# Fitting a minibinder to a lysozyme inhibitor domain protein

A leucine on a beta strand, ringed by hydrophobic side chains from the binder, is the landmark of this binding site. It belongs to a lysozyme inhibitor LprI N-terminal domain-containing protein from Neisseriaceae. Our 67-residue minibinder meets this target mainly through its second and fourth helices, with help from its loops. All the structures and binding effects here are computed, and nothing has been measured.

Target sequence: MKYPILLVLLMAATAAQAASSQEYVFKDQPFESGSLSMDGKDFSISTISSRGNLCDLGGRLKNNIYRDDEGCEIHFAFSGNKVRVTTPETAQEACSKYCGFNAHFANDYYRLPVACTETAAKNSEQHFQTAYRAKQYTQAAQIKQQYLTACNSFMFITEQMRARNDLAVAYKNSGNKTACRAALQPLRRHWNDKAEHHSYVYRDAFMKELAAAKFNWNACR

Starting binder: MKPLYTLSEEQKAEIRRLLRRIKNPDIKRQFTDYFNRVFFTPRGSFFLVSGRAYRRLLWVLEEGVKR

In silico complex, binder last:
């Protein structure tokens, strides 16, 4: 029996025990950020709109409803890996106190896959960089493609763009210019975007990654 | 109620430090009005965030500082 296999089993058991609270996030909403954490009946929600306006609240559920003492009422519908968070129209004004201007926390929240957690993302990035620096470009592309396939729906737009640029460069250096352009194809809808079309919150990073995408696209002709 | 994640005094101080560094008056008012109403109320409200959500918040504030 190899020592690493035994340690993996022990670590898996402790990781499951340590993960008593769980995080749910927005899915396929790459210009916004939203997180819901649950621990039994206790919840917390943090959201950031595309313009940087925030919501932040927490409390305790009774029969899947949160009510505060000022008329806010929030309904939680749990279904597998999804939590639907809604506010009745009559309670929306009272609930707006938890939010900045034109920000909303009512949304669908999806359980963040283990592969997409902060720890798993850092590990994936380290493995990609190690392979890339060793000039193992086919392996680097496989690592980045697997991460992108698993996690794209839960990534912020600039993270998606950075991952697609890194994937494209790995494909290019492996000699696969067709896969290089395929990695960048979803970004083509932004090719003519101007900086002022984008919120200050992500504008600089977005335009940097877009410029890189244009460069990589031409390099992979 | 027991909070799932509560900002430490150090984290609150970091938010205040970033708010002071924002130069654009509209962005500064956007965040200052929000944090005074939501985070720094006399009621001693506890705001539950994850570490992931807190790092996202810092990132947004730092983008505001750049403007």
């Amino acid at each position: 029996m190899k020592y690493p296999i035994l340690l993996v089993l022990l670590m898996a058991a402790t990781a499951a025990q340590a993960a008593s609270s769980q995080e749910y996030v927005f899915k396929d909403q790459p210009f916004e950020s939203g997180s819901l954490s649950m621990d039994g009946k206790d919840f917390s929600i943090s959201t950031i709109s595309s313009r940087g306006n925030l919501c932040d609240l927490g409390g305790r559920l009774k029969n899947n409803i949160y009510r505060d003492d000022e008329g806010c009422e929030i309904h939680f519908a749990f279904s597998g890996n999804k939590v639907r968070v809604t506010t009745p129209e009559t309670a929306q004004e009272a609930c707006s106190k938890y939010c900045g201007f034109n920000a909303h926390f009512a949304n669908d929240y999806y359980r963040l896959p283990v592969a997409c957690t902060e720890t798993a993302a850092k590990n994936s990035e380290q493995h990609f960089q190690t392979a890339y620096r060793a000039k193992q470009y086919t392996q680097a592309a496989q690592i980045k493609q697997q991460y992108l396939t698993a996690c794209n729906s839960f990534m912020f737009i600039t993270e998606q763009m950075r991952a697609r640029n890194d994937l494209a460069v790995a494909y290019k250096n492996s000699g696969n210019k067709t896969a290089c352009r395929a990695a960048l194809q979803p970004l083509r809808r932004h090719w003519n975007d101007k900086a002022e079309h984008h919120s200050y919150v992500y504008r600089d990073a977005f335009m940097k990654e877009l410029a890189a995408a244009k460069f990589n696209w031409n390099a992979c002709r | 109620m027991k909070p799932l994640y509560t900002l430490s005094e150090e984290q609150k101080a970091e938010i205040r430090r970033l708010l002071r560094r924002i130069k654009n008056p509209d962005i500064k008012r956007q965040f200052t009005d929000y944090f005074n109403r939501v985070f720094f109320t006399p009621r001693g409200s506890f705001f539950l965030v994850s570490g992931r959500a807190y790092r996202r918040l810092l990132w947004v504030l730092e983008e505001g500082v750049k403007r």

Each variant makes one mutation in the current lead, the best design so far, which at first is the starting binder.

1. Q: What does E63->D do in helix 4? A: Predicted affinity decreases sharply. Binder E63 rests against target V201, close to the like charge of target D204. Aspartate keeps that charge on a shorter side chain, and the variant cannot be placed reliably on the target. Glutamate's extra length may be needed to reach V201, but there are no trustworthy new contacts to check this against.

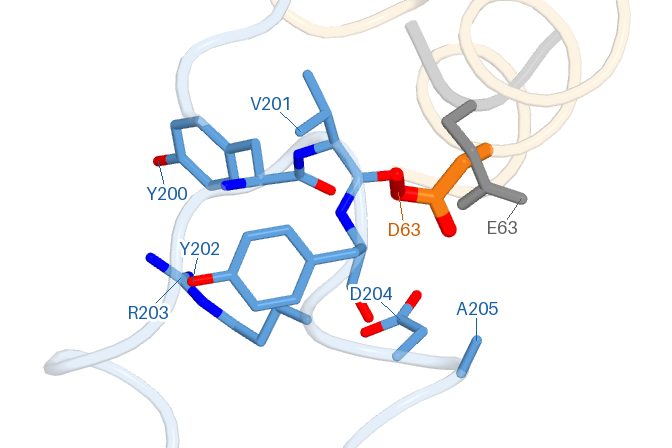
E63->D, with the old side chain in gray, the new one in orange, and target residues including V201 and D204 in blue. These views use one predicted model apiece and draw its polar contacts as dashes; the discussion ignores those that don't recur across predictions.

2. Q: How does I27->Y fare in helix 2? A: It comes out far behind in the prediction. Binder I27 lies against target Y200, whereas the tyrosine version has no dependable binding position. Aromatic rings often pair well, but this spot may have room only for something more compact.

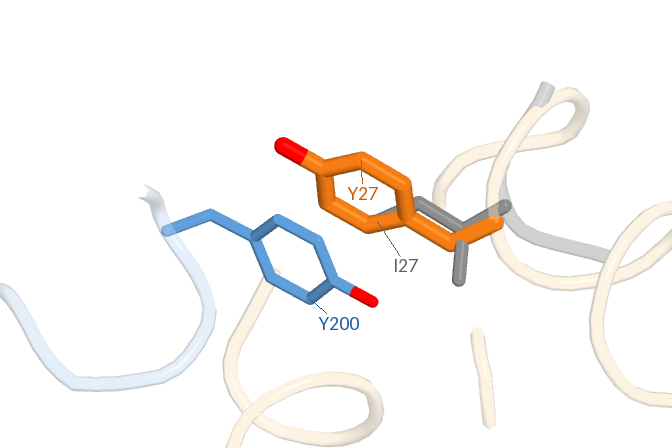
I27->Y beside target Y200.

3. Q: What about E63->W? A: Predicted affinity decreases steeply. Tryptophan removes the negative charge near target D204 and offers target V201 a hydrophobic surface, yet the modelled complex becomes uncertain. Taken with aspartate, this suggests that size and shape matter at binder position 63, and that relieving charge repulsion is not enough.

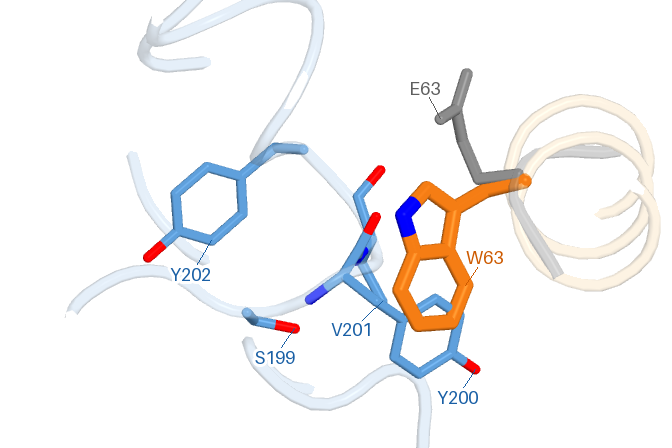
E63->W laid onto the earlier design's pose, with target S199, Y200, V201 and Y202.

4. Q: What happens with R55->G in helix 4? A: Predicted affinity is about unchanged, and the current lead stays. Binder R55 forms a salt bridge with target E118, while glycine makes no lasting contact. The bridge seems to add little, perhaps because water competes well for both charges.

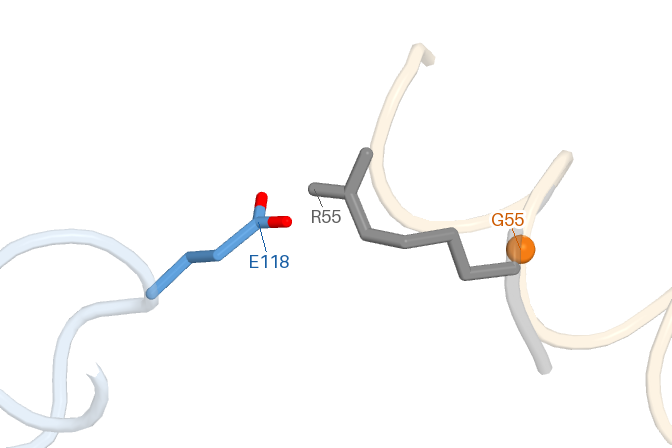
R55->G with target E118.

5. Q: How does Y34->M in helix 2 compare? A: It comes out roughly level in the prediction and is not kept. Binder Y34 sits against target L54, the landmark leucine, and C99, and hydrogen bonds to the backbone of target D56. Methionine retains only the L54 contact, and binder L4 loses touch with target D42. Covering L54 may be the main job of this position.

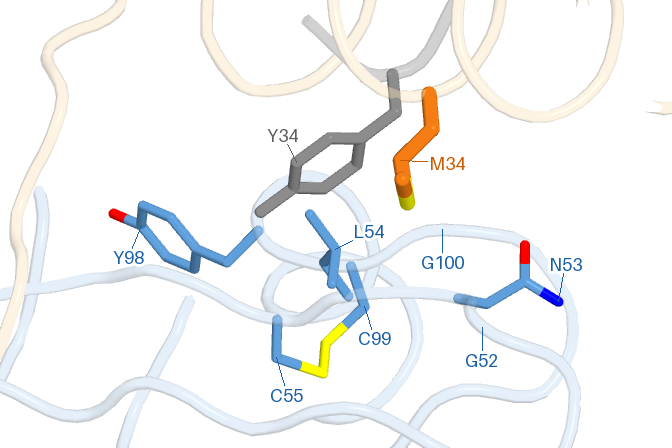
Y34->M among target residues including L54, C55 and C99.

6. Q: What is the effect of G64->R in helix 4? A: The variant falls far behind in the prediction. Binder G64 only grazes target Y200, and with arginine there, no convincing bound arrangement emerges. A long, positively charged side chain may be hard to accommodate beside that ring.

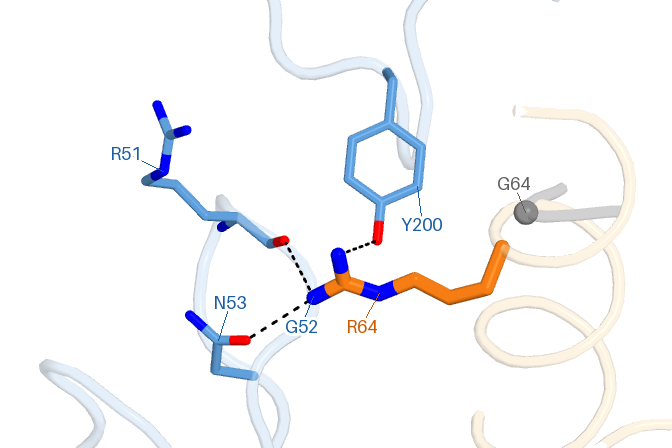
G64->R with target R51, G52, N53 and Y200.

7. Q: And G64->L? A: Predicted affinity holds about steady, so glycine stays. Leucine makes fuller contact with target Y200, binder F31 reaches target G52, and binder E63 is no longer close to target D204. However, binder Q30 loses its hydrogen bond to the G52 backbone and its packing against target N53. These changes may cancel out. Since leucine fits, arginine's problem is probably charge or length.

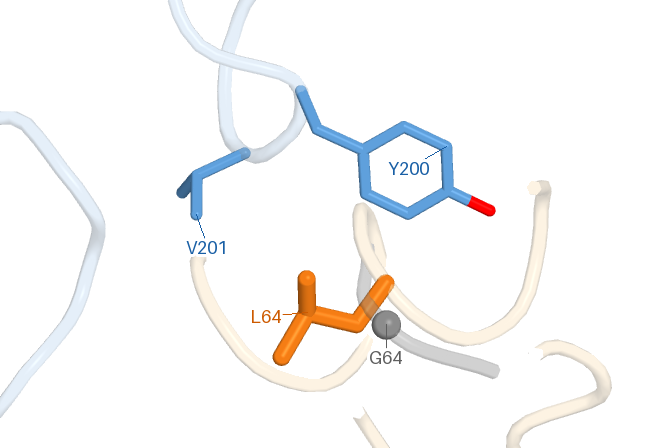
G64->L beside target Y200 and V201.

8. Q: Where does Q30->L in helix 2 land? A: Far behind the current lead in the prediction. Binder Q30 hydrogen bonds to the backbone of target R51 and G52, and also to target N53, which it rests against. Leucine's side chain cannot form such bonds, and the variant's placement is unreliable. This patch appears to want a polar partner.

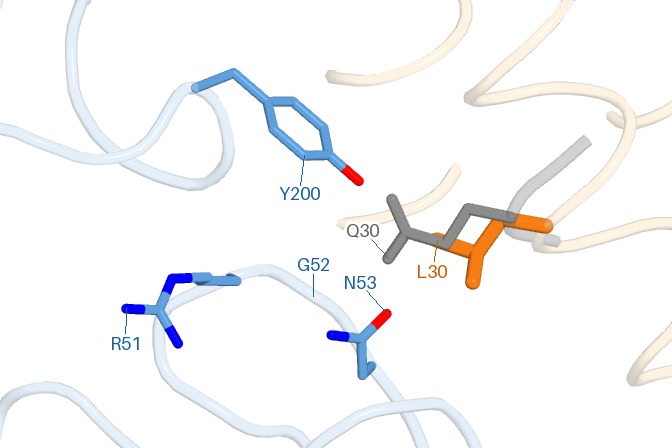
Q30->L with target R51, G52, N53 and Y200.

9. Q: What does Q30->D do? A: Predicted affinity decreases, though less than with leucine. Aspartate keeps none of glutamine's contacts with target R51, G52 and N53. Binder M1 also leaves target G59, and binder R56 loses its hydrogen bond to target S33. Polarity alone seems insufficient: glutamine reaches farther and can donate hydrogen bonds, which a charged aspartate cannot.

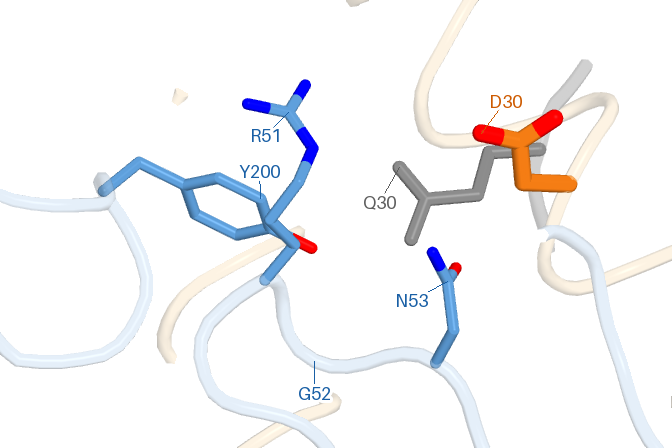
Q30->D near target R51, G52, N53 and Y200.

10. Q: How does R37->L fare in helix 2? A: It comes out behind in the prediction. Binder R37 hydrogen bonds to the backbone of target K97 and C99, while leucine merely brushes K97. Elsewhere, binder W59 gains contact with target A205, and binder M1 loses target G59. The likeliest cost is the missing backbone bonds, with little packing to replace them.

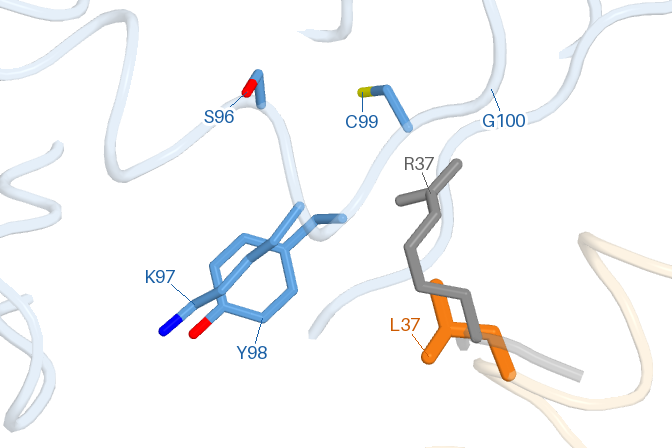
R37->L with target residues including K97, Y98 and C99.

11. Q: What happens with L57->I in helix 4? A: Predicted affinity increases greatly, and this variant becomes the current lead. Binder L57 lies against target L54, whereas isoleucine only skims target D56. The gains appear elsewhere: binder Y34 adds a hydrogen bond to D56, and binder P3 settles against target S21 and D39. Binder M1 loses target G59, and binder Q30 gives up its bond to target G52 and its packing against N53. Isoleucine branches closer to the backbone and may adjust how the helices sit, but its own contacts do not explain so large a gain.

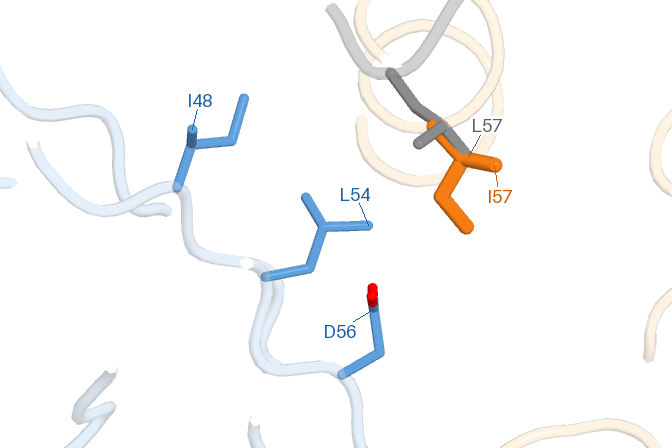
Binder L57->I with target I48, L54 and D56.

12. Q: What about F31->L in helix 2? A: It comes out ahead in the prediction and joins L57->I in the current lead. Before the mutation, binder F31 presses against target L54 and Y200; leucine touches both only lightly. Binder S50 gains a hydrogen bond to target S37, binder R52 meets target S35, and binder R56 meets target G34, while binder R37 stops packing against target K97. The smaller side chain may let other parts of the binder settle onto the target's strands.

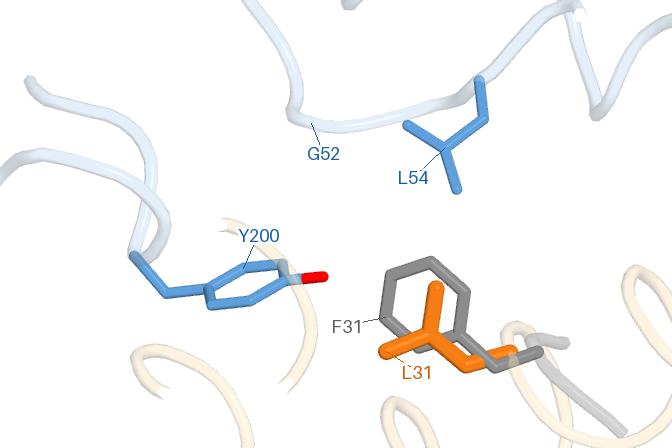
F31->L with target G52, L54 and Y200.

13. Q: How does V60->H in helix 4 compare? A: There is a large decrease in predicted affinity. Binder V60 nestles among target I48, L54 and V201. Histidine loses I48 but keeps the others, and hydrogen bonds to target Y200 and the G52 backbone. Meanwhile, binder R52 and R56 lose contacts around target G34 and S35. A larger, polar ring probably suits this hydrophobic patch poorly, even with new hydrogen bonds.

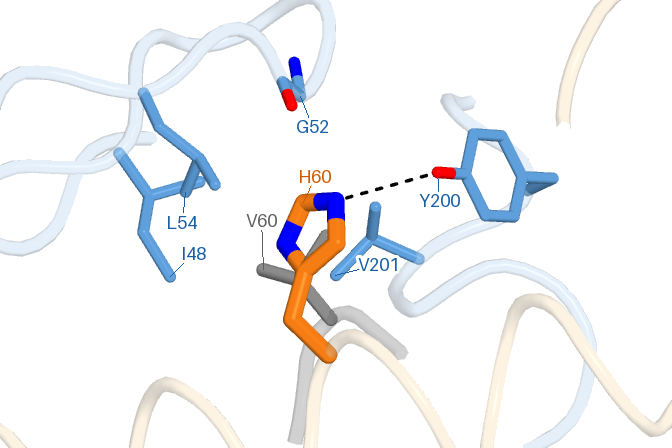
V60->H among target I48, G52, L54, Y200 and V201.

14. Q: What does F47->I do in the loop before helix 4? A: Predicted affinity increases, and the mutation is carried into the current lead. Both side chains rest against target L57 and Y98. Binder R37 loses its hydrogen bond to the backbone of target K97, and binder R56 loses contact with target G34 and T47. Isoleucine may fit the loop more comfortably, but the contacts do not account for the improvement.

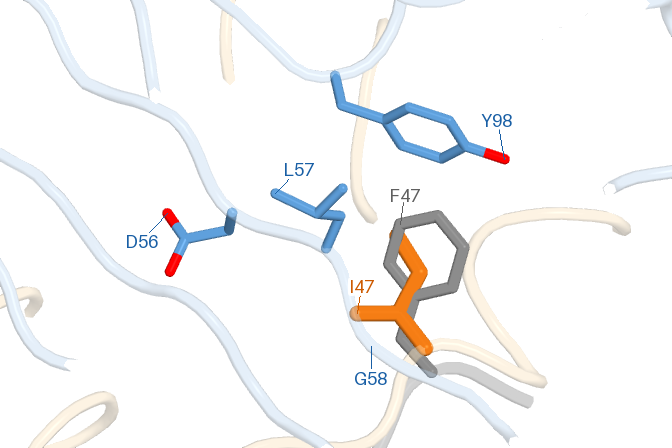
F47->I with target D56, L57, G58 and Y98.

15. Q: Where does R37->W land? A: About level in the prediction, so arginine stays. In the current lead, binder R37 simply leans on target K97. Tryptophan does the same and adds a hydrogen bond to that residue's backbone. Compared with leucine, tried in an earlier lead, both offer more reach and a hydrogen bond donor, which may explain why either serves.

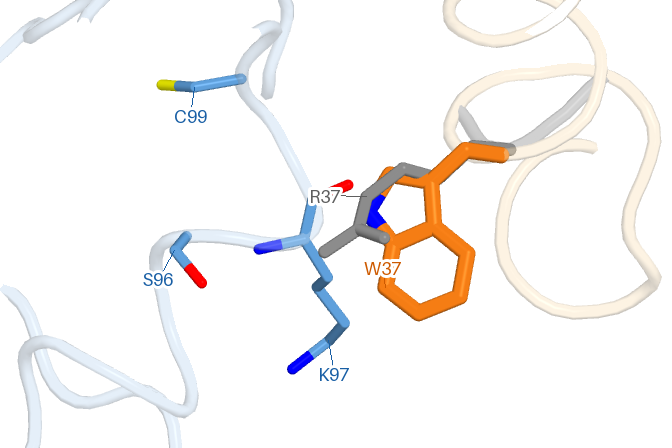
R37->W with target S96, K97 and C99.

16. Q: What is the effect of L48->S in the loop before helix 4? A: Predicted affinity decreases sharply. Binder L48 lies against target D42, G58 and G59, and its backbone hydrogen bonds to target S44. Serine holds none of these contacts. Binder P3 also loses target S21 and binder R43 loses target Y98, though binder R56 regains target T47. Glycines leave a strand's surface open, and leucine probably fills that space while steadying its own loop.

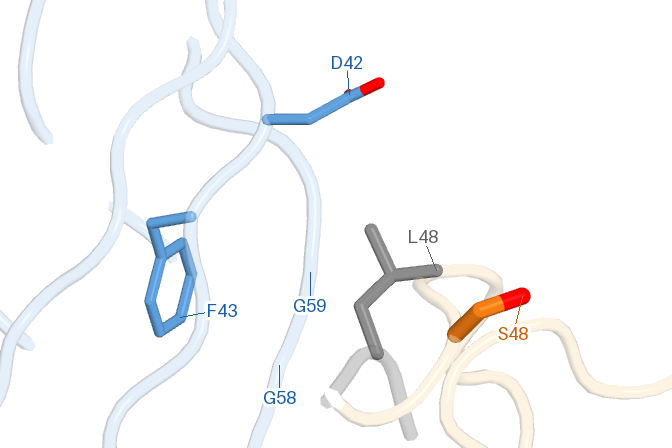
L48->S with target D42, F43, G58 and G59.

The best design overall is variant 14, which carries F31->L + F47->I + L57->I. It comes out far ahead of the starting binder in the prediction, and its interface is modelled with confidence.

Final binder: MKPLYTLSEEQKAEIRRLLRRIKNPDIKRQLTDYFNRVFFTPRGSFILVSGRAYRRILWVLEEGVKR

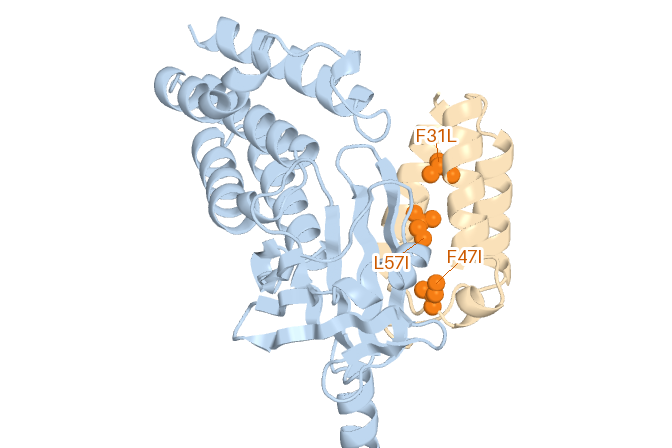
The whole final complex, with the target in pale blue, the binder in pale orange, and binder side chains L31, I47 and I57 as orange spheres.

So what does this target want from a binder? The predictions favor hydrophobic side chains of modest size at several positions. Binder V60 sits against target L54 and V201, binder I27 against target Y200, binder I47 against target L57 and Y98, and binder L48 over target G58 and G59. They also prefer leucine at binder position 31 and isoleucine at 57, although neither makes much direct contact. Binder Y34 and F35 help cover target L54, with methionine tolerated at 34 in the starting design.

Around that center, the predictions favor polar side chains with enough reach: glutamine at binder position 30 to hydrogen bond with target N53, glutamate at 63 alongside target V201, and arginine, or the hydrogen-bonding ring of tryptophan, at 37 beside target K97. Binder R56 bonds to target serines, binder W59 lies against target F156 and V201, and binder R43 and R67 pair with target E70 and D204, though no variant tests these positions. The salt bridge from binder R55 appears dispensable.

On the binder, the predictions argue against tyrosine at 27, histidine at 60, arginine at 64, aspartate or tryptophan at 63, leucine or aspartate at 30, leucine at 37 and serine at 48. Overall, they favor a side chain that fits its spot over one that simply adds bulk or another hydrogen bond.